# Mutating a minibinder against a CENP-V/GFA domain protein

The target is a CENP-V/GFA domain-containing protein from Actinomycetota, possibly just one domain of it.

Target sequence: MSATDASDDIRATGGCLCGAVRYAVRGPLREVVVCHCGRCRRTHGDAAGYANCAAADLELLEDDGLRWFAQEGRERGFCRTCGASLFWRVAAGATLSIAAGTIDAPTGLRTVAHIFLDSRGDYESTPVEGEHFGAGLPDGWAAPVSRGVG

Starting binder: SFVREQLRELLQQFAEQMEKAAKSPAAMQRVFNNYLYQFYKLRRQNKKYARENGEDPDAFADLFDDVLEQMYQIYAAFLP

In silico complex, binder last:
């Protein structure tokens, strides 16, 4: 119980602004990809960075505030109390995207790509970090994965 | 109270483990994440107990917030 092997270690914790949604992630996290598409901009008020994990690796520690908005076979998890947008998934999918800004520091993550840059807000400057894609991730893109700091 | 003692013990153990992990960012992150997990599990257990006994589930919210702040302060104290 007190001694954990690498597979049982907590990779990250996180939550909304008010504490009504909290989570833990046990497995590795895909590094941050920033999405500039219109849906992300309307959901978050700007482009948003997402990490990703296996759905089975996420444990909800507090879910009193958790609500899901369903649209076109996708679901966005948000806190009904404070409005924080935390999760995105294909309904019943094997993976879950996590808004990087809801992950407690230190995250051990970095931004590795920007997608849908052709759809970015007209107020946005050119991003500095990571690979730049005008639309979605290209076929065969090797997703970098982080197991922690260091 | 029982919850105060549990949080005091958690904070003491966290400080001890963080001191042992100092100078290794990977070890520090592992300790921090594992103790944050324990902290939030304890908070959920406290709320559940309160609800089951007809008590205010947020009665100890300020105490939990104070302990969380202290955990971040301890972590920050060992950063290079």

All structures and binding effects described here are computed, not measured.

## Step 1: F2->I

If F2->I is applied to the binder, predicted binding stays flat. Position 2 is in helix 1, and neither phenylalanine nor isoleucine makes steady contact with the target. One hydrophobic side chain replaces another away from the interface, and the starting design remains the parent.

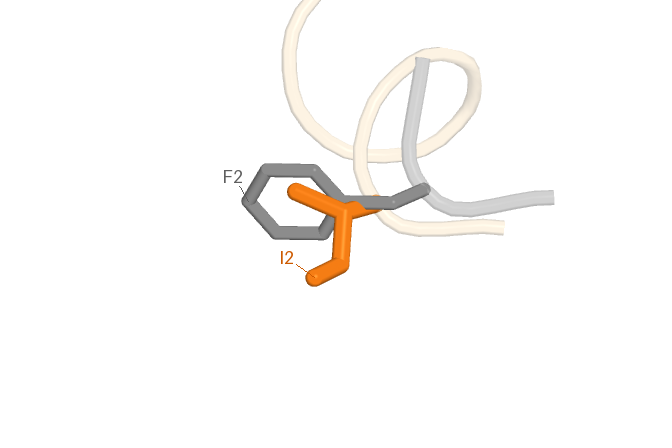
F2->I, with the old side chain gray and the new one orange; target residues, blue in these close-ups, are too distant to appear here. In every panel, a dashed line is a polar contact in that particular model; a bond that most other predictions lack is treated as absent in the text.

## Step 2: R30->N, N33->D and R51->Y

The variant with R30->N, N33->D and R51->Y is predicted to bind far worse and is dropped. In the parent's helix 2, R30 rests against target D9, N33 hydrogen-bonds to the backbone of target I10 and R11, and R51 forms a salt bridge with target D64. The variant cannot be placed reliably on the target. Aspartate lacks asparagine's side-chain hydrogen-bond donor, which could matter at 33, but the three effects cannot be separated.

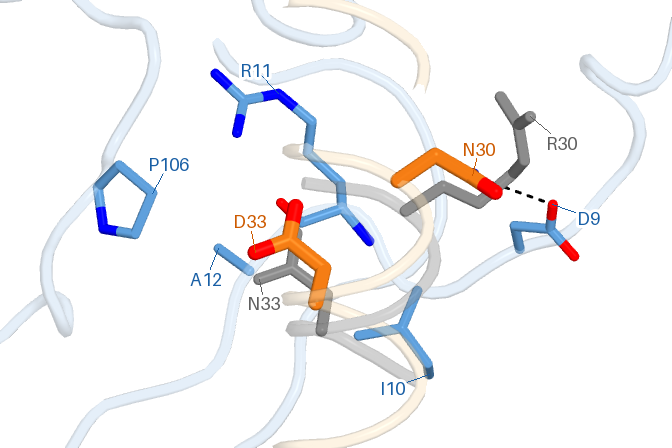
N33->D and R30->N, near target D9, I10 and R11.

## Step 3: Y37->D

The binder bearing Y37->D falls far below the parent in predicted binding. Y37, in helix 2, lies against target I10, A24, E59 and L61 and hydrogen-bonds to target R26 and E59. With aspartate, no dependable binding pose emerges. A short, charged side chain probably cannot cover that partly hydrophobic surface, and it would bring negative charge toward target E59.

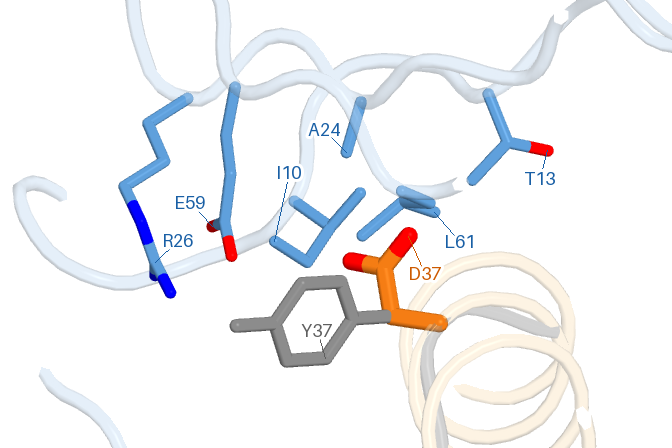
The Y37->D variant laid onto the parent's pose, with target I10, A24, R26, E59 and L61.

## Step 4: N34->H

N34->H is likely neutral for binding, according to the prediction. N34, in helix 2, hydrogen-bonds to the backbone of target I10, whereas histidine only grazes that residue. Elsewhere, binder Y72 gains a hydrogen bond to the backbone of target A105, binder Y40 loses contact with target L61, and binder R43 comes close to the like-charged target R22. These shifts may offset one another, and the N34 bond appears dispensable. The parent is retained.

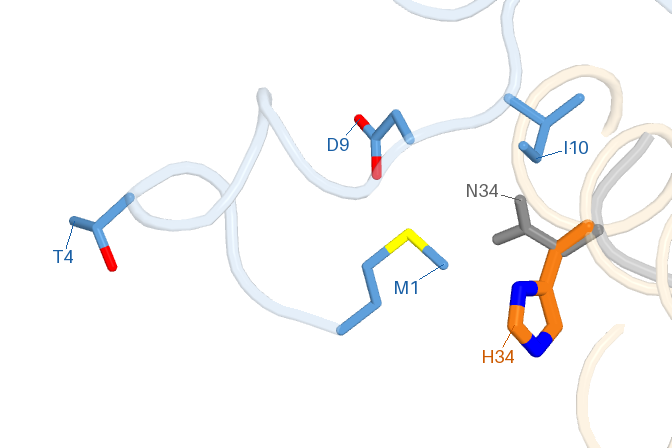
N34->H, near target D9 and I10.

## Step 5: Y72->N

What Y72->N does is leave modelled binding about as it was. Y72, in helix 3, only brushes target D104 and A105, and the smaller asparagine has no lasting contact. Binder F32 also loses its packing against target P106. Neither contact seems to contribute much, and the mutation is not kept.

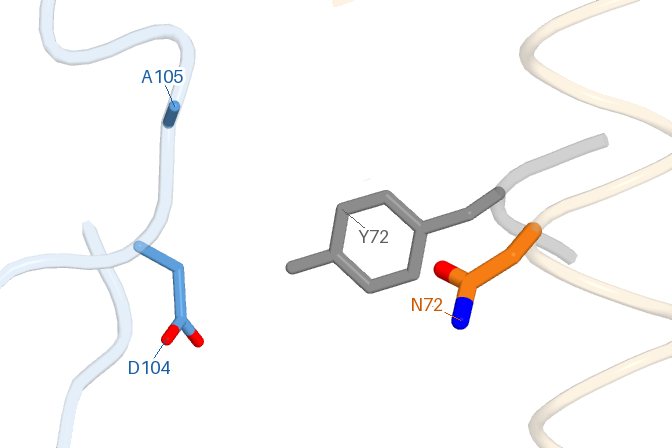
Y72->N, beside target D104 and A105.

## Step 6: F32->M, Y37->K and Y40->L

If F32->M, Y37->K and Y40->L are applied together, predicted binding falls steeply. Helix 2 loses the rings that meet target P106 (F32), the patch around target I10 and A24 (Y37), and target R22 and L61 (Y40). The resulting complex is too uncertain to read contacts from. Step 3 makes the loss of Y37 a plausible cause, though the other mutations may contribute.

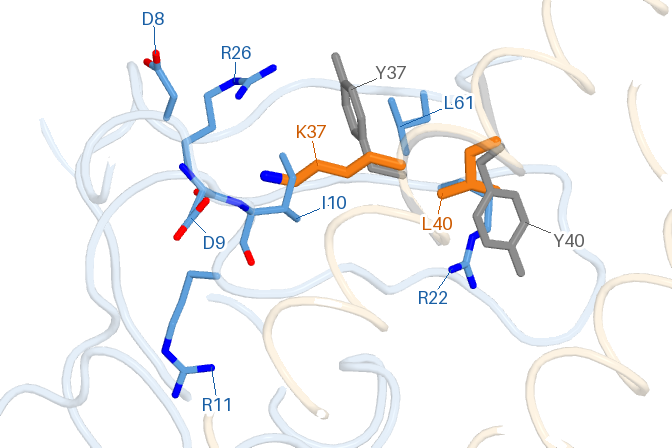
Y37->K and Y40->L with the variant laid onto the parent's pose, near target I10, R22, R26 and L61.

## Step 7: F32->Y, N34->M and Y40->Q

The variant with F32->Y, N34->M and Y40->Q is also dropped, as it is expected to bind much worse. Y37 is intact this time, yet no trustworthy pose is found. The mutations add a hydroxyl to the ring beside target P106, remove the amide that bonds to target I10, and take away the ring against target R22 and L61. Since position 34 tolerates histidine, suspicion leans toward position 40, but this step isolates nothing.

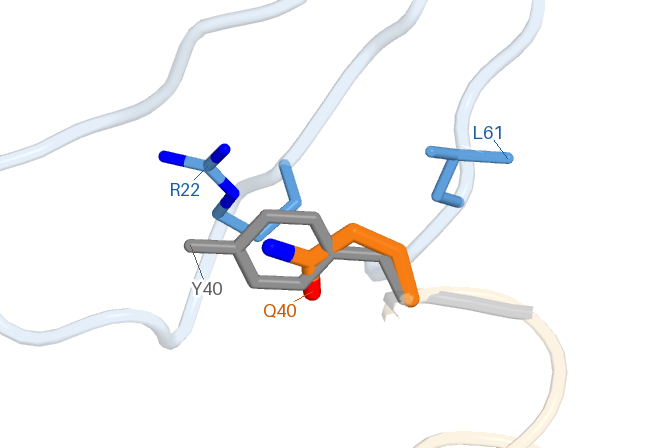
Y40->Q, with target R22 and L61.

## Step 8: R51->N

The binder bearing R51->N performs like the parent in the prediction. Asparagine gives up the salt bridge to target D64 and finds no regular partner. Binder R44 gains packing against target E62, while binder R43 loses its hydrogen bond to the backbone of target G19. Salt bridges at an interface's edge compete with water and often add little, which may be the case at this end of helix 2. The parent stays.

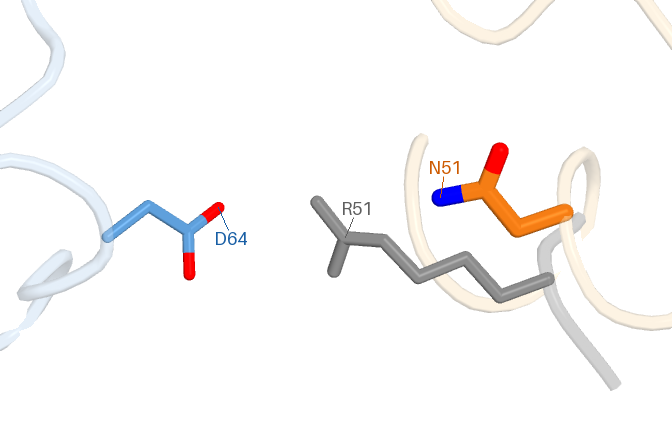
R51->N, beside target D64.

## Step 9: Y37->M

Y37->M is predicted to be severely detrimental to binding. Methionine is hydrophobic and fairly long, but the variant has no well-defined position on the target. It lacks both the flat ring that meets target I10, A24 and L61 and the hydroxyl available to target R26 and E59. Together with step 3, this suggests that neither polarity nor hydrophobicity alone suffices at 37, where tyrosine offers both.

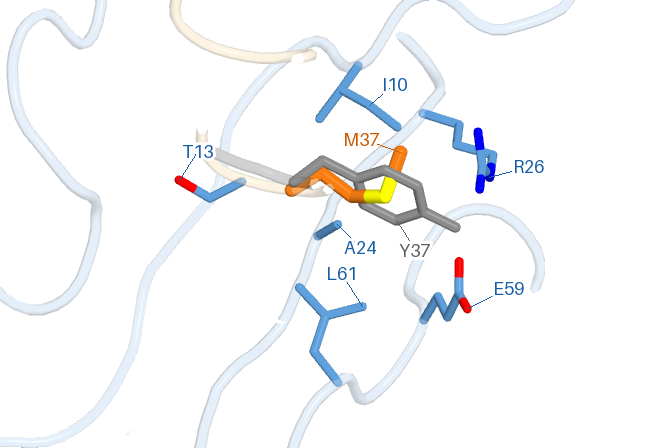
Y37->M, among target I10, A24, R26, E59 and L61.

## Step 10: F32->N

What F32->N does is leave predicted binding essentially unchanged. The phenylalanine's packing against target P106 disappears with nothing steady in its place, and binder Q29 loses contact with target G148. As step 5 suggests, the ring-on-proline contact seems optional. The starting design is still the parent.

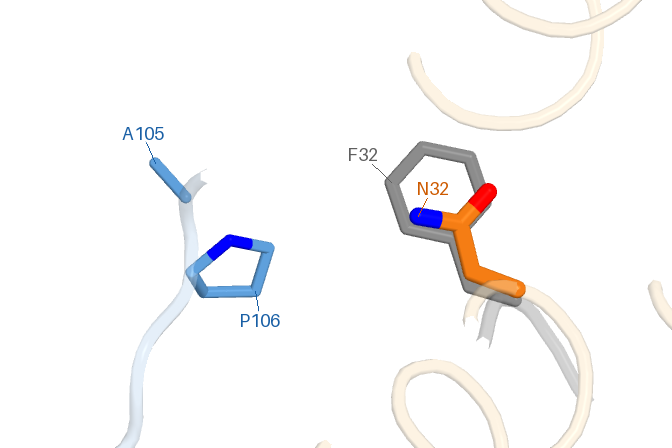
F32->N, next to target A105 and P106.

## Step 11: N34->T, L36->Y and R43->K

If N34->T, L36->Y and R43->K are applied, computed binding drops sharply. In the parent's helix 2, N34 and R43 hydrogen-bond to the backbone of target I10 and G19, respectively, and L36 lightly touches target T13 and D104. The variant yields no credible pose and is discarded. Each of those hydrogen bonds is lost at no evident cost in step 4 or 8, so crowding by tyrosine at 36 is one possible, unproven explanation.

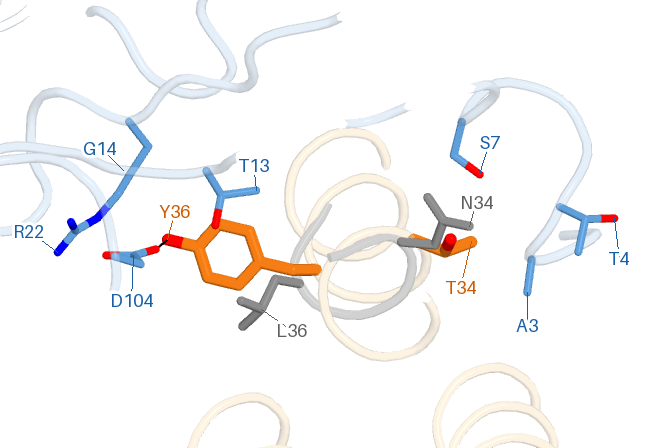
L36->Y and N34->T, with target residues including T13, G14, R22 and D104.

## Step 12: Q29->A

The Q29->A variant is predicted to bind better and becomes the new parent. Q29, early in helix 2, hydrogen-bonds to the backbone of target P106 and V149 and lies against target G148 and V149. Alanine keeps only the packing on V149, and binder N33 also loses its bond to the backbone of target I10. The contacts do not explain the gain. Alanine's preference for helices, or the removal of a flexible side chain that must otherwise be held still, might help.

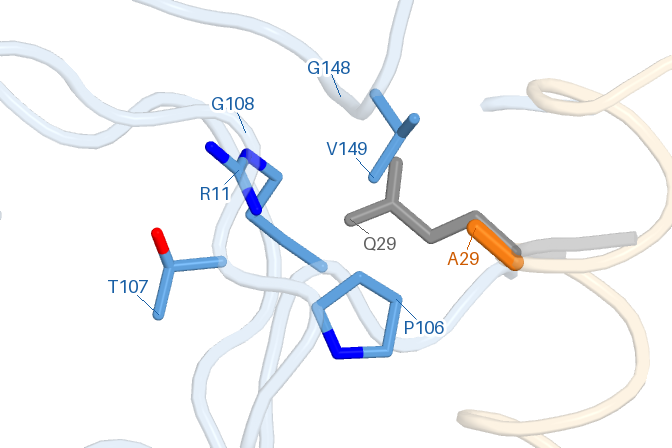
Q29->A, near target P106, G148 and V149.

## Step 13: F32->K

The binder bearing F32->K outperforms the parent in predicted binding, and the mutation is carried forward. Instead of resting on target P106, the new side chain hydrogen-bonds to the backbone of target A105. Binder N33 regains its bond to target I10, while binder Y75 loses contact with target P106. Lysine's reach may let it donate to a loop carbonyl that the shorter asparagine of step 10 does not engage, although that comparison involves a different parent.

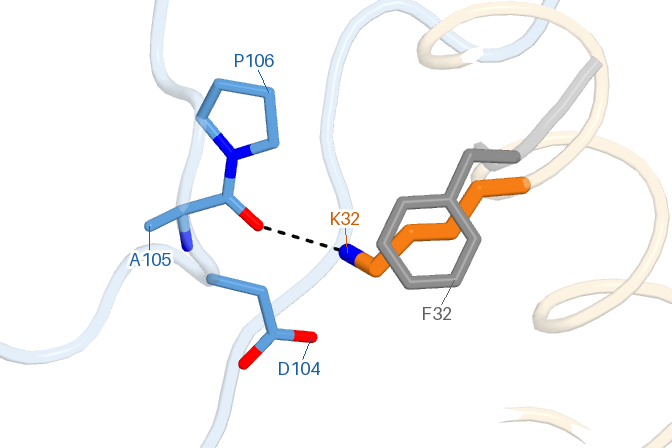
F32->K, beside target D104, A105 and P106.

## Step 14: Q13->D

Q13->D is expected to be neutral for binding. Neither residue at this helix 1 position has a persistent contact with the target, so the added negative charge is probably too remote to matter. The mutation is not retained.

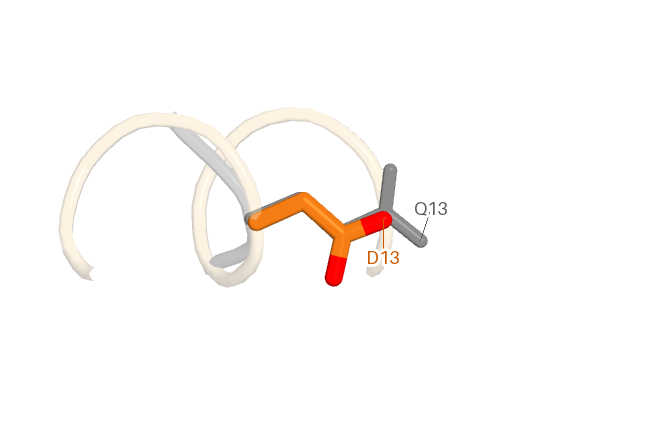
Q13->D, with no target residue near enough to be drawn.

## Step 15: K23->G, R30->L and L36->T

What K23->G, R30->L and L36->T do together is boost predicted binding, and all three pass into the parent. Position 23, in a binder loop, makes no steady target contact before or after. R30, which in this parent forms a salt bridge with target D9, becomes a leucine that packs against it. T36 settles against target T13, whereas L36 only skimmed target T13 and D104. A compact, branched side chain may fit better there, and glycine may ease the loop's turn, but no single mutation can be credited.

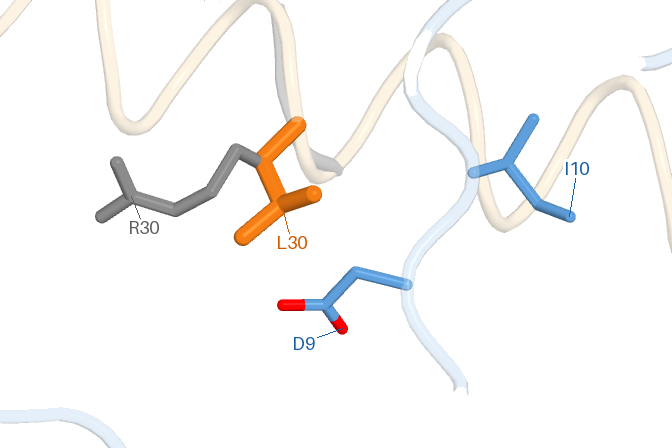
R30->L, with target D9 and I10.

## Step 16: Y40->K

If Y40->K is applied, predicted binding falls a long way, so the parent stands. Y40 lies against target R22 and L61, and with lysine the binder's placement becomes uncertain. A tyrosine ring can lie along an arginine while covering a leucine, whereas lysine offers a narrow chain and a charge that R22 would repel. Loss of the ring may be the common problem, since leucine and glutamine here also belong to poorly faring variants in steps 6 and 7.

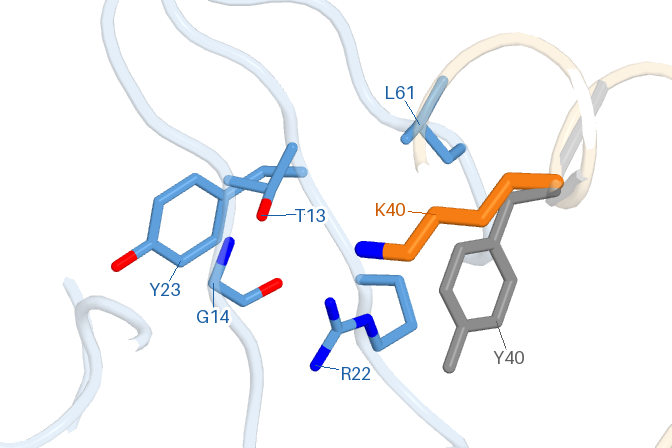
The Y40->K variant laid onto the parent's pose, near target T13, R22 and L61.

## Step 17: A29->F, Y37->L and R44->I

The variant with A29->F, Y37->L and R44->I is predicted to bind far worse and is set aside. In the parent, A29 touches target V149, Y37 occupies its usual patch, and R44 hydrogen-bonds to the backbone of target L61 and forms a salt bridge with target D63. No convincing pose remains. Steps 3 and 9 suggest that losing Y37 could be enough, so little can be concluded about the other positions.

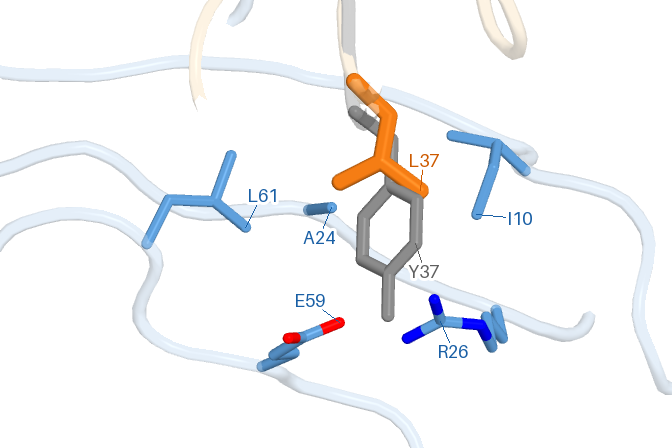
Y37->L, among target I10, A24, R26, E59 and L61.

## Step 18: P25->A

The binder bearing P25->A roughly matches the parent in predicted binding. At the start of helix 2, proline and alanine both make only glancing contact with target V149. The interface appears indifferent to the exchange, and the mutation is not kept.

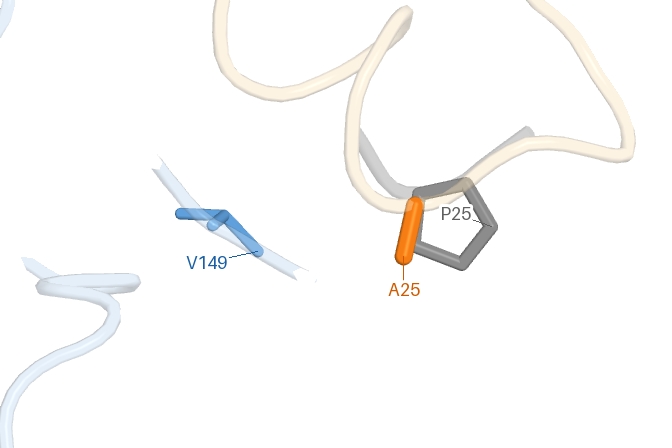
P25->A, near target V149.

## What this target wants

The best design comes from step 15 and carries K23->G, Q29->A, R30->L, F32->K and L36->T. It is predicted to bind far better than the starting design, with a confidently modelled interface.

Final binder: SFVREQLRELLQQFAEQMEKAAGSPAAMALVKNNYTYQFYKLRRQNKKYARENGEDPDAFADLFDDVLEQMYQIYAAFLP

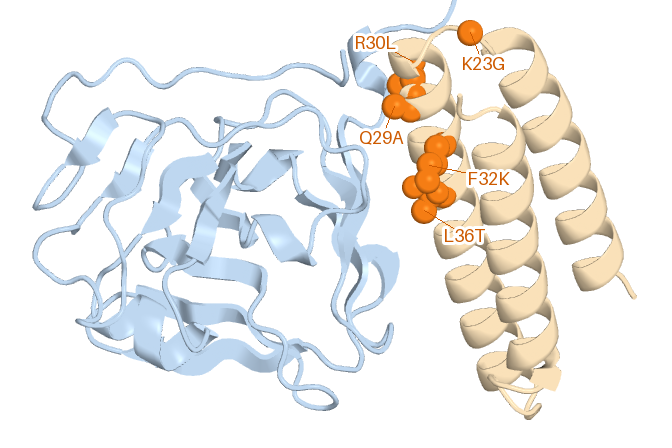
The final complex, with the target pale blue, the binder pale orange and side chains that differ from the start as orange spheres.

The predictions favor an interface carried by helix 2 and anchored by tyrosines at 37 and 40. Y37 supplies a ring for target I10, A24 and L61, along with hydrogen bonds to target R26 and E59. Y40 covers target R22 and L61. Every variant replacing either tyrosine fares far worse.

Earlier in that helix, the predictions favor small alanine at 29, against target V149, and lysine at 32, reaching the backbone of target A105. Leucine at 30 and threonine at 36, against target D9 and T13, are supported only as a set with G23. Binder N33 and N34 bond to the target backbone around I10, though 34 tolerates histidine. Binder K41, R44 and K47 pair with target E59, D63 and E62, which suggests keeping them positive, although none is tested alone.

The mutations tried alone at binder positions 2, 13, 25, 51 and 72 make little predicted difference. Above all, the predictions argue against trading either anchoring tyrosine for a charged or aliphatic side chain, and they give weaker grounds for avoiding aspartate at 33 and a bulky ring at 36.